The target is a DNA-binding protein from Mycobacteriaceae: MTHSPEYESLKHASNRTGISVWTLREKIASGELRAYRFSDKPGAAIRVRRVDVDALFKPVIPDTIYAGQRRK

The starting antibody Fv, with heavy (HC) and light (LC) chains each numbered sequentially: VH: EVQLVESGGGLVQPGGSLRLSCAASGFTVGDYQIHWVRQAPGKGLEWVASIAVFIDLISYADSVKGRFTISADTSKNTAYLQMNSLRAEDTAVYYCARVSYRYTPSSGWVPVLDYWGQGTLVTVSS VL: DIQMTQSPSSLSASVGDRVTITCRASQSIYSKLAWYQQKPGKAPKLLIYSASSLQSGVPSRFSGSRSGTDFTLTISSLQPEDFATYYCQQSYQFPRITFGQGTKVEIK

The two are predicted to dock like this:
């Protein structure tokens, strides 16, 4: 029985999801993915939230189409 | 107080080399994205390169890739732009700028260039 | 790369005029666009981020809007200190940045 950590390294996130570390870095740079430090010290290792990484995945057909246009 | 000060500009012949410095104060350079943006005389702004040490990310504009190298020395709190094989079209004022993030309900976190240095002039001429 | 096309390239206006500058992205960038002001011999200054959000310390006569891939910077009543060059900048492909070519606002 395990839960994934709430915060994870970029390497762990990459192994878990198949998103390259390079892509995760770009998403942090663009602001699409927020990076965190566990310390105020300069150069402290960064982490990302597991839920924020998973949120990078978008459905191919948006849910709003189904919700807004249900008809016989 | 956040400050960026560029230095190292000057007159250089085509094919020559020059190293620009971006000395930062009021923040740790390794914790932020640092960008170089240049402006040729009488022309618009052109992005050149960026470094984000904290996420191990470096990017270059196609016009300078292979000729310019961006780096940072965190012990000196300074970013650098090494410019090799200089051409006349590289003549410009070179600015360094720092990224901050702004939150909006519509777009989430967005990067902005809200701190800029004064610029340093590079002239490439025979 | 995403191209940003500004129009007009330059304009002349009087103090008190309403000035409108447009910027078109070559593809959807959602609202991920910033506007900068630059005066001669100075570094650019951020005015607007995320298409319509006003940067702290920028006068309320500046506003931004979006319609699809078209973005507009408006100065509702031009002041003497507003004679400058204005640039749009896409923030969609960060860290890769593209600026528009600039719009010079001159005194009539």
């Amino acid at each position: 029985m395990t839960h994934s950590p709430e915060y994870e390294s970029l390497k762990h996130a990459s192994n878990r999801t198949g998103i390259s570390v390079w892509t995760l870095r770009e998403k942090i740079a663009s602001g699409e993915l927020r990076a965190y430090r566990f310390s105020d010290k300069p150069g402290a290792a960064i982490r990302v939230r597991r839920v924020d990484v998973d949120a990078l995945f978008k459905p191919v057909i948006p849910d709003t189409i189904y919700a807004g246009q249900r008809r016989k | 107080e956040v400050q960026l000060v560029e230095s190292g500009g000057g007159l250089v012949q085509p094919g020559g080399s020059l190293r620009l410095s971006c000395a930062a104060s009021g923040f740790t350079v390794g914790d932020y994205q640092i960008h170089w943006v240049r402006q040729a005389p009488g022309k618009g702004l052109e992005w050149v390169a960026s470094i984000a040490v904290f996420i191990d990310l470096i990017s270059y504009a196609d016009s300078v890739k292979g000729r310019f190298t961006i780096s940072a020395d965190t012990s000196k709190n300074t970013a650098y732009l090494q410019m090799n094989s200089l051409r006349a079209e590289d003549t410009a004022v070179y600015y360094c700028a720092r990224v901050s993030y702004r939150y909006t309900p519509s777009s989430g976190w967005v990067p902005v260039l809200d701190y800029w240095g004064q610029g340093t002039l590079v002239t490439v001429s025979s | 790369d995403i191209q940003m096309t500004q129009s007009p390239s330059s304009l002349s206006a009087s103090v008190g005029d309403r000035v409108t500058i447009t910027c078109r992205a070559s593809q959807s960038i959602y609202s991920k666009l910033a506007w900068y002001q630059q005066k001669p011999g100075k570094a650019p200054k951020l005015l607007i981020y995320s298409a319509s959000s006003l940067q702290s310390g920028v006068p309320s006569r500046f506003s931004g809007s979006r319609s699809g891939t078209d973005f507009t910077l408006t100065i509702s009543s031009l002041q003497p200190e507003d004679f400058a060059t204005y640039y749009c900048q896409q923030s969609y492909q960060f860290p890769r940045i593209t600026f528009g070519q600039g719009t010079k606002v001159e005194i009539k």

All structures and binding outcomes here come from computational prediction, not measurement.

## Variant 1

Problem: HC F54 grazes target I28, R37 and I46. HC I55 packs against target R25, I28 and A29, with a backbone hydrogen bond to R25. Does mutating F to V at position 54 and I to T at position 55 lower predicted affinity?

Solution: Yes, greatly, and no reliable pose emerges. Smaller side chains may leave the hydrophobic patch around target I28 underfilled.

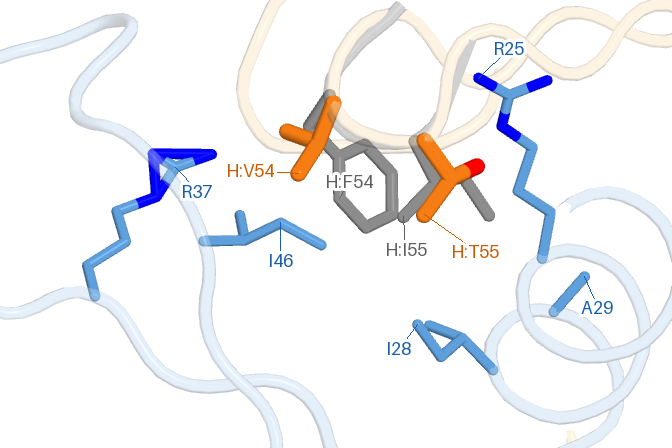
HC F54V and I55T overlaid on the earlier pose near target R25, I28 and I46, with old side chains gray, new ones orange and target residues blue. Throughout, dashed lines are the polar contacts of just the one model drawn; some don't hold up in repeat predictions, and the text doesn't count them.

## Variant 2

Problem: HC Y101 hydrogen-bonds to the backbone of target I28 and A29 and rests on A29 and G31. Does changing HC Y to G at position 101, with F to L at the lightly engaged position 54, reduce modelled affinity?

Solution: Yes, sharply, leaving the pose uncertain. Glycine cannot replace the ring or hydroxyl, a plausible cause, though L54 may contribute.

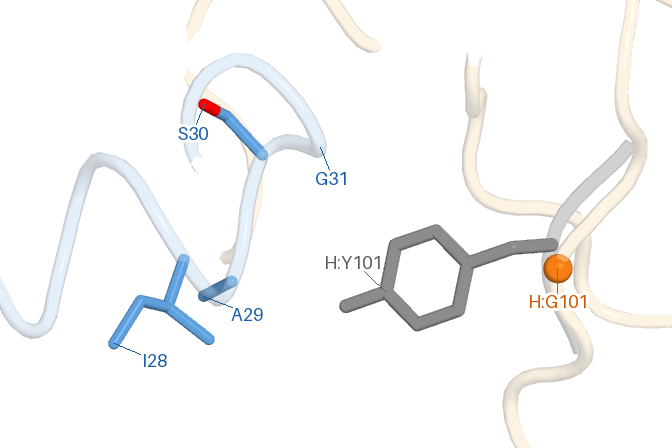
HC Y101G overlaid on the earlier pose beside target I28 to G31.

## Variant 3

Problem: HC D31 forms a salt bridge with target R37, and LC F94 touches target S30. Evaluate HC D to E at position 31 with LC F to N at position 94: better, worse or equivalent?

Solution: Equivalent, by prediction. HC E31 keeps the bridge and packs on target R37, while LC N94 hydrogen-bonds to the target A29 backbone. HC Q33 loses its hold on A29 and HC D56 its packing on target R25, perhaps cancelling the gains. Neither mutation is kept.

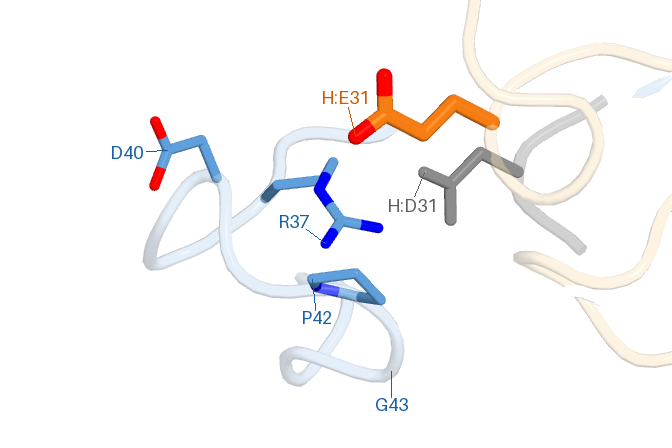
HC D31E near target R37 and D40.

## Variant 4

Problem: HC G30 skims target R37, I55 covers target I28, and L57 lies against target R25 and E26. Do HC G to Y at position 30, I to Y at position 55 and L to I at position 57 improve predicted binding?

Solution: No, they make it much worse, with no dependable pose. Two added rings and altered branching may spoil the fit.

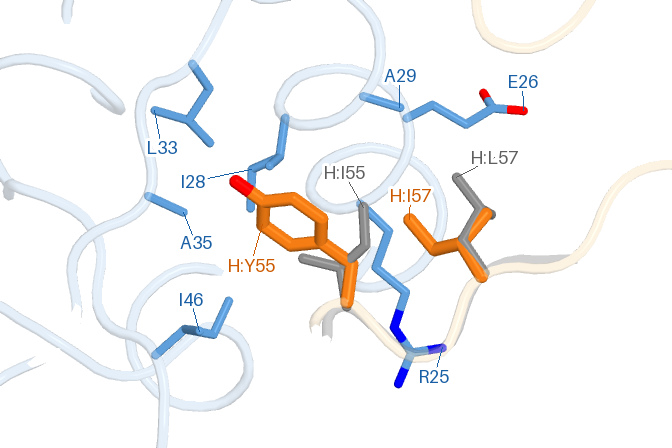
HC I55Y and L57I overlaid on the earlier pose near target R25, E26 and I28.

## Variant 5

Problem: HC D31 pairs with target R37, while F54 and I55 face target I28. Is predicted binding preserved with HC D to Q at position 31, F to R at position 54 and I to G at position 55?

Solution: No, it falls steeply, and the model cannot place the binder confidently. Glycine removes packing, and the new arginine may repel target R37.

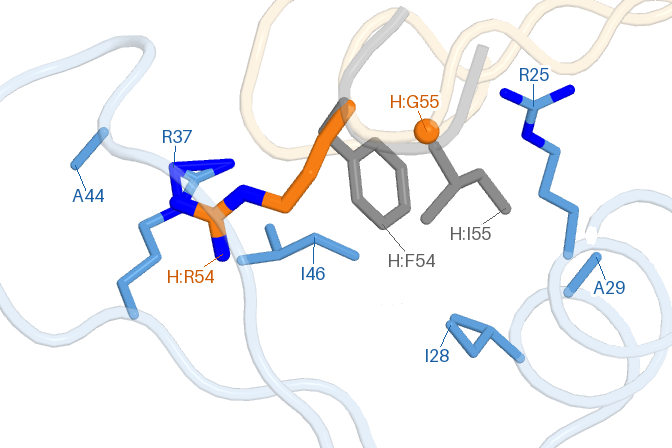
HC F54R and I55G overlaid on the earlier pose near target I28, R37 and I46.

## Variant 6

Problem: HC Q33 hydrogen-bonds to the backbone of target A29, which HC I55 also touches. With Q to E at position 33 and I to D at position 55, is less affinity expected than for the best design so far?

Solution: Yes, far less, with no convincing pose. Burying carboxylates against nonpolar side chains and backbone carbonyls is probably costly.

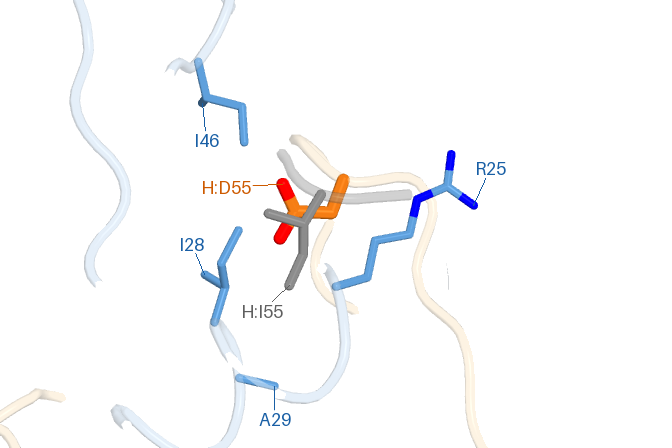
HC I55D overlaid on the earlier pose near target R25, I28 and A29.

## Variant 7

Problem: HC Q33 contacts target A29, and HC L57 contacts target R25 and E26. Do Q to I at position 33 and L to E at position 57 reduce computed affinity?

Solution: Yes, severely, and the pose is unresolved. HC E57 may repel target E26, although the effect of HC I33 cannot be separated.

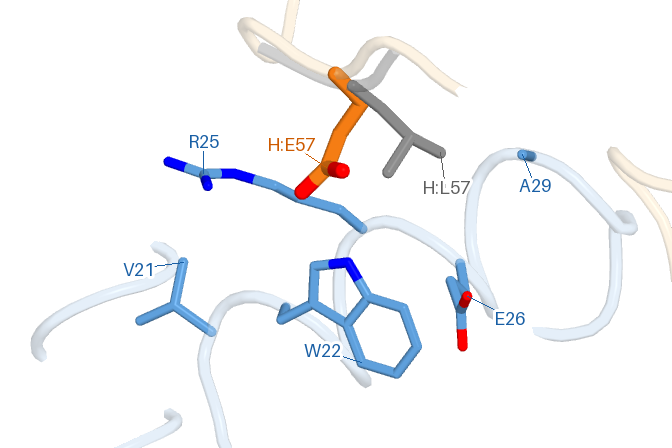
HC L57E overlaid on the earlier pose near target W22, R25 and E26.

## Variant 8

Problem: HC D31 bridges to target R37, and HC L57 leans on target R25 and E26. How do D to V at position 31 and L to Q at position 57 compare with the best design so far?

Solution: Predicted binding is much worse, without a trustworthy pose. Valine may be too short to replace the bridge with packing, and glutamine may fit less well than leucine.

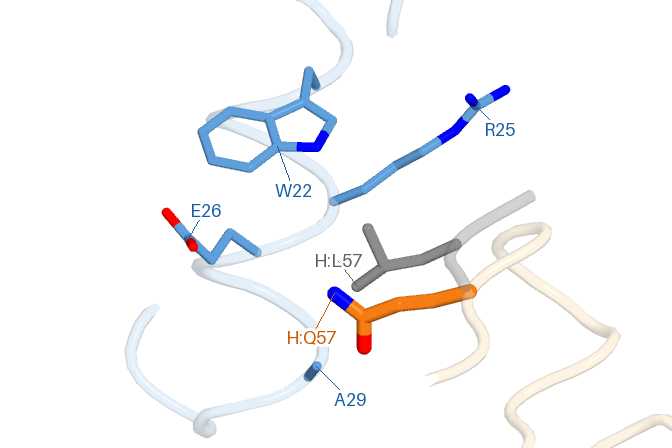
HC L57Q near target W22, R25 and E26.

## Variant 9

Problem: HC D31 still pairs with target R37, and LC K32 just reaches target E32. Do HC D to W at position 31 and LC K to R at position 32 strengthen predicted binding?

Solution: Yes, and this becomes the best design so far. HC W31 packs against target R37, A44 and I46, and LC R32 hydrogen-bonds to the target S30 backbone. Together, the broad ring and new bond apparently outweigh losing the salt bridge and the packing of HC D56 on target R25.

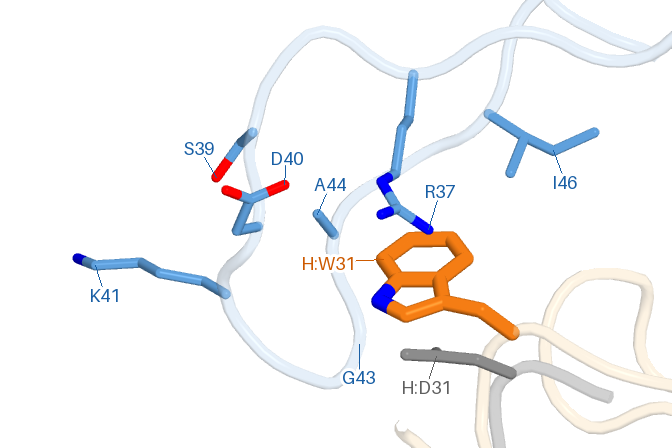
HC D31W near target R37, A44 and I46.

## Variant 10

Problem: HC L113 has no consistent target contact, and LC F94 rests on target S30. Is modelled binding preserved with HC L to F at position 113 and LC F to A at position 94?

Solution: Preserved and improved, so both mutations carry forward. LC A94 still touches target S30, and HC F113 makes no steady contact. The contacts do not explain the gain.

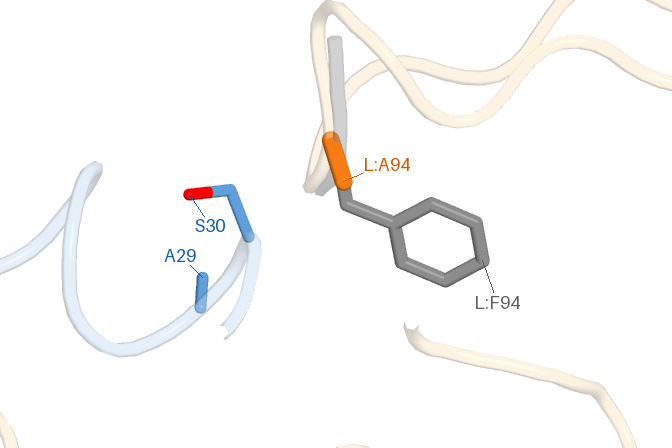
LC F94A beside target A29 and S30.

## Variant 11

Problem: HC Y101 bonds to the backbone of target I28 and A29, while HC Y103 has no lasting contact. Do Y to R at position 101 and Y to F at position 103 leave less predicted affinity?

Solution: Yes, much less. HC R101 loses those bonds and lies against target R34, bringing positive charges together. This is the likelier cause, since HC F103 remains uninvolved.

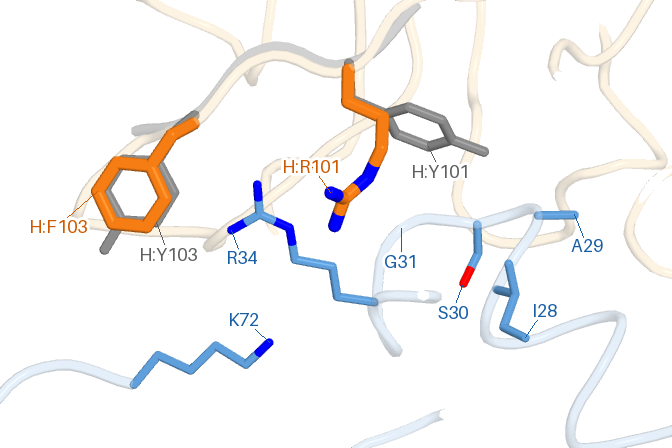
HC Y101R and Y103F with target I28, A29 and R34.

## Variant 12

Problem: HC I55 now packs on target R25, I28, A29 and I46, and HC L57 on target W22, R25 and E26. Do I to R at position 55 and L to E at position 57 reduce expected affinity?

Solution: Yes, drastically, and no credible pose remains. Both put charge where nonpolar packing seems to be needed.

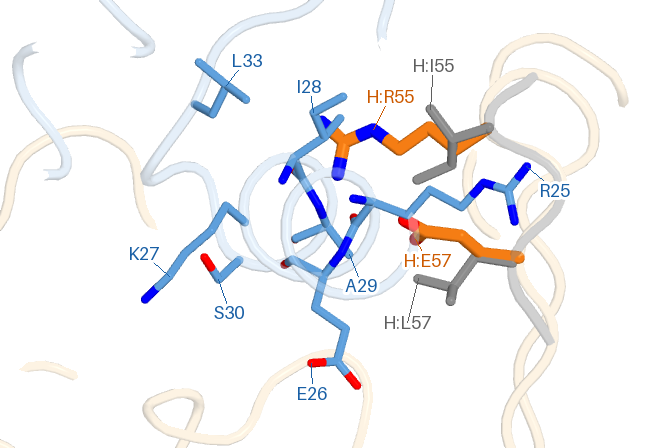
HC I55R and L57E overlaid on the earlier pose near target R25, E26 and I28.

## Variant 13

Problem: HC D56 forms a salt bridge with target R25, and LC P95 touches target A29. Are HC D to E at position 56 and LC P to I at position 95 better, worse or equivalent?

Solution: About equivalent in the model, and neither is kept. The bridge survives, LC I95 reaches target W22 and E26, and LC A94 picks up target A29. HC L57 loses target E26, so packing seems mostly redistributed.

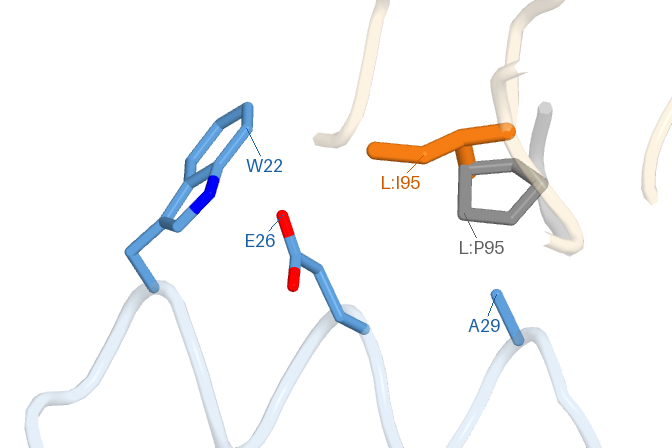
LC P95I near target W22, E26 and A29.

## Variant 14

Problem: HC W31 covers target R37, A44 and I46, and HC F54 brushes target I28 and I46. Do W to Y at position 31 and F to V at position 54 improve predicted binding?

Solution: No, it worsens. HC Y31 keeps target R37 and hydrogen-bonds to the backbone of target D40 and K41, but leaves A44 and I46. HC V54 only skims target I46, and packing on target R25 passes from HC I55 to D56. The new bonds seemingly cannot repay the lost hydrophobic coverage.

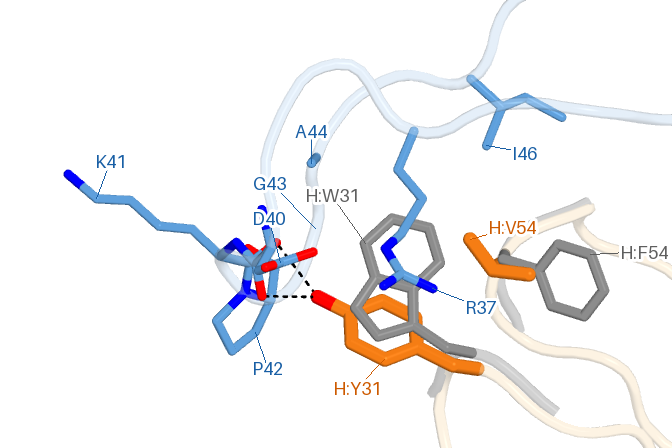
HC W31Y and F54V near target R37, D40, K41 and I46.

## Variant 15

Problem: HC Q33 bonds to target A29, HC F54 grazes target I28 and I46, and HC S100 lacks steady contact. Is predicted binding preserved with Q to N at position 33, F to Y at position 54 and S to T at position 100?

Solution: Preserved and improved, and all three are kept. HC Y54 packs properly against target I28 and I46, N33 hardly reaches target A29, and T100 remains uninvolved. Fuller packing may explain the gain, but no mutation is isolated.

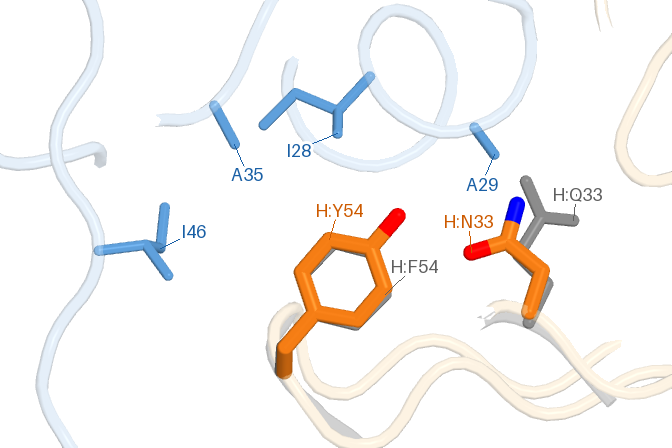
HC Q33N and F54Y near target I28, A29 and I46.

## What the target wants

Variant 15 is the best overall: VH: EVQLVESGGGLVQPGGSLRLSCAASGFTVGWYNIHWVRQAPGKGLEWVASIAVYIDLISYADSVKGRFTISADTSKNTAYLQMNSLRAEDTAVYYCARVTYRYTPSSGWVPVFDYWGQGTLVTVSS VL: DIQMTQSPSSLSASVGDRVTITCRASQSIYSRLAWYQQKPGKAPKLLIYSASSLQSGVPSRFSGSRSGTDFTLTISSLQPEDFATYYCQQSYQAPRITFGQGTKVEIK

It carries HC W31, N33, Y54, T100 and F113 with LC R32 and A94. Its predicted binding is far better than the start's, with moderate confidence in the interface.

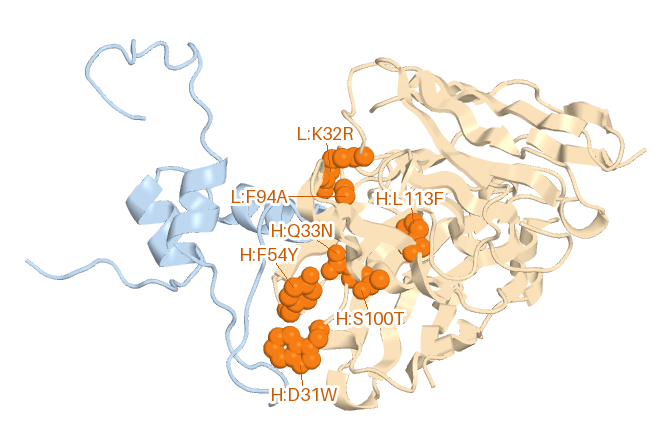
The final complex, with the target pale blue, the binder pale orange and mutated side chains as orange spheres.

The predictions favor large aromatics at HC 31 and 54 over target R37, A44, I46 and I28, and aliphatic HC I55 and L57 along the target helix from W22 to I28. They favor an acid at HC 56 for target R25, and HC Y101 and LC R32 to hydrogen-bond with the target backbone from I28 to S30. LC A94 and P95 suffice beside target S30 and A29. HC W109 and P111, never varied, cover target S30, G31 and R34.

The predictions disfavor charged or polar replacements at HC 55 and 57, shrinking HC 54, and removing the tyrosine at HC 101, notably for a positive charge near target R34. Because mutations always come in groups, these single-position preferences remain inferences.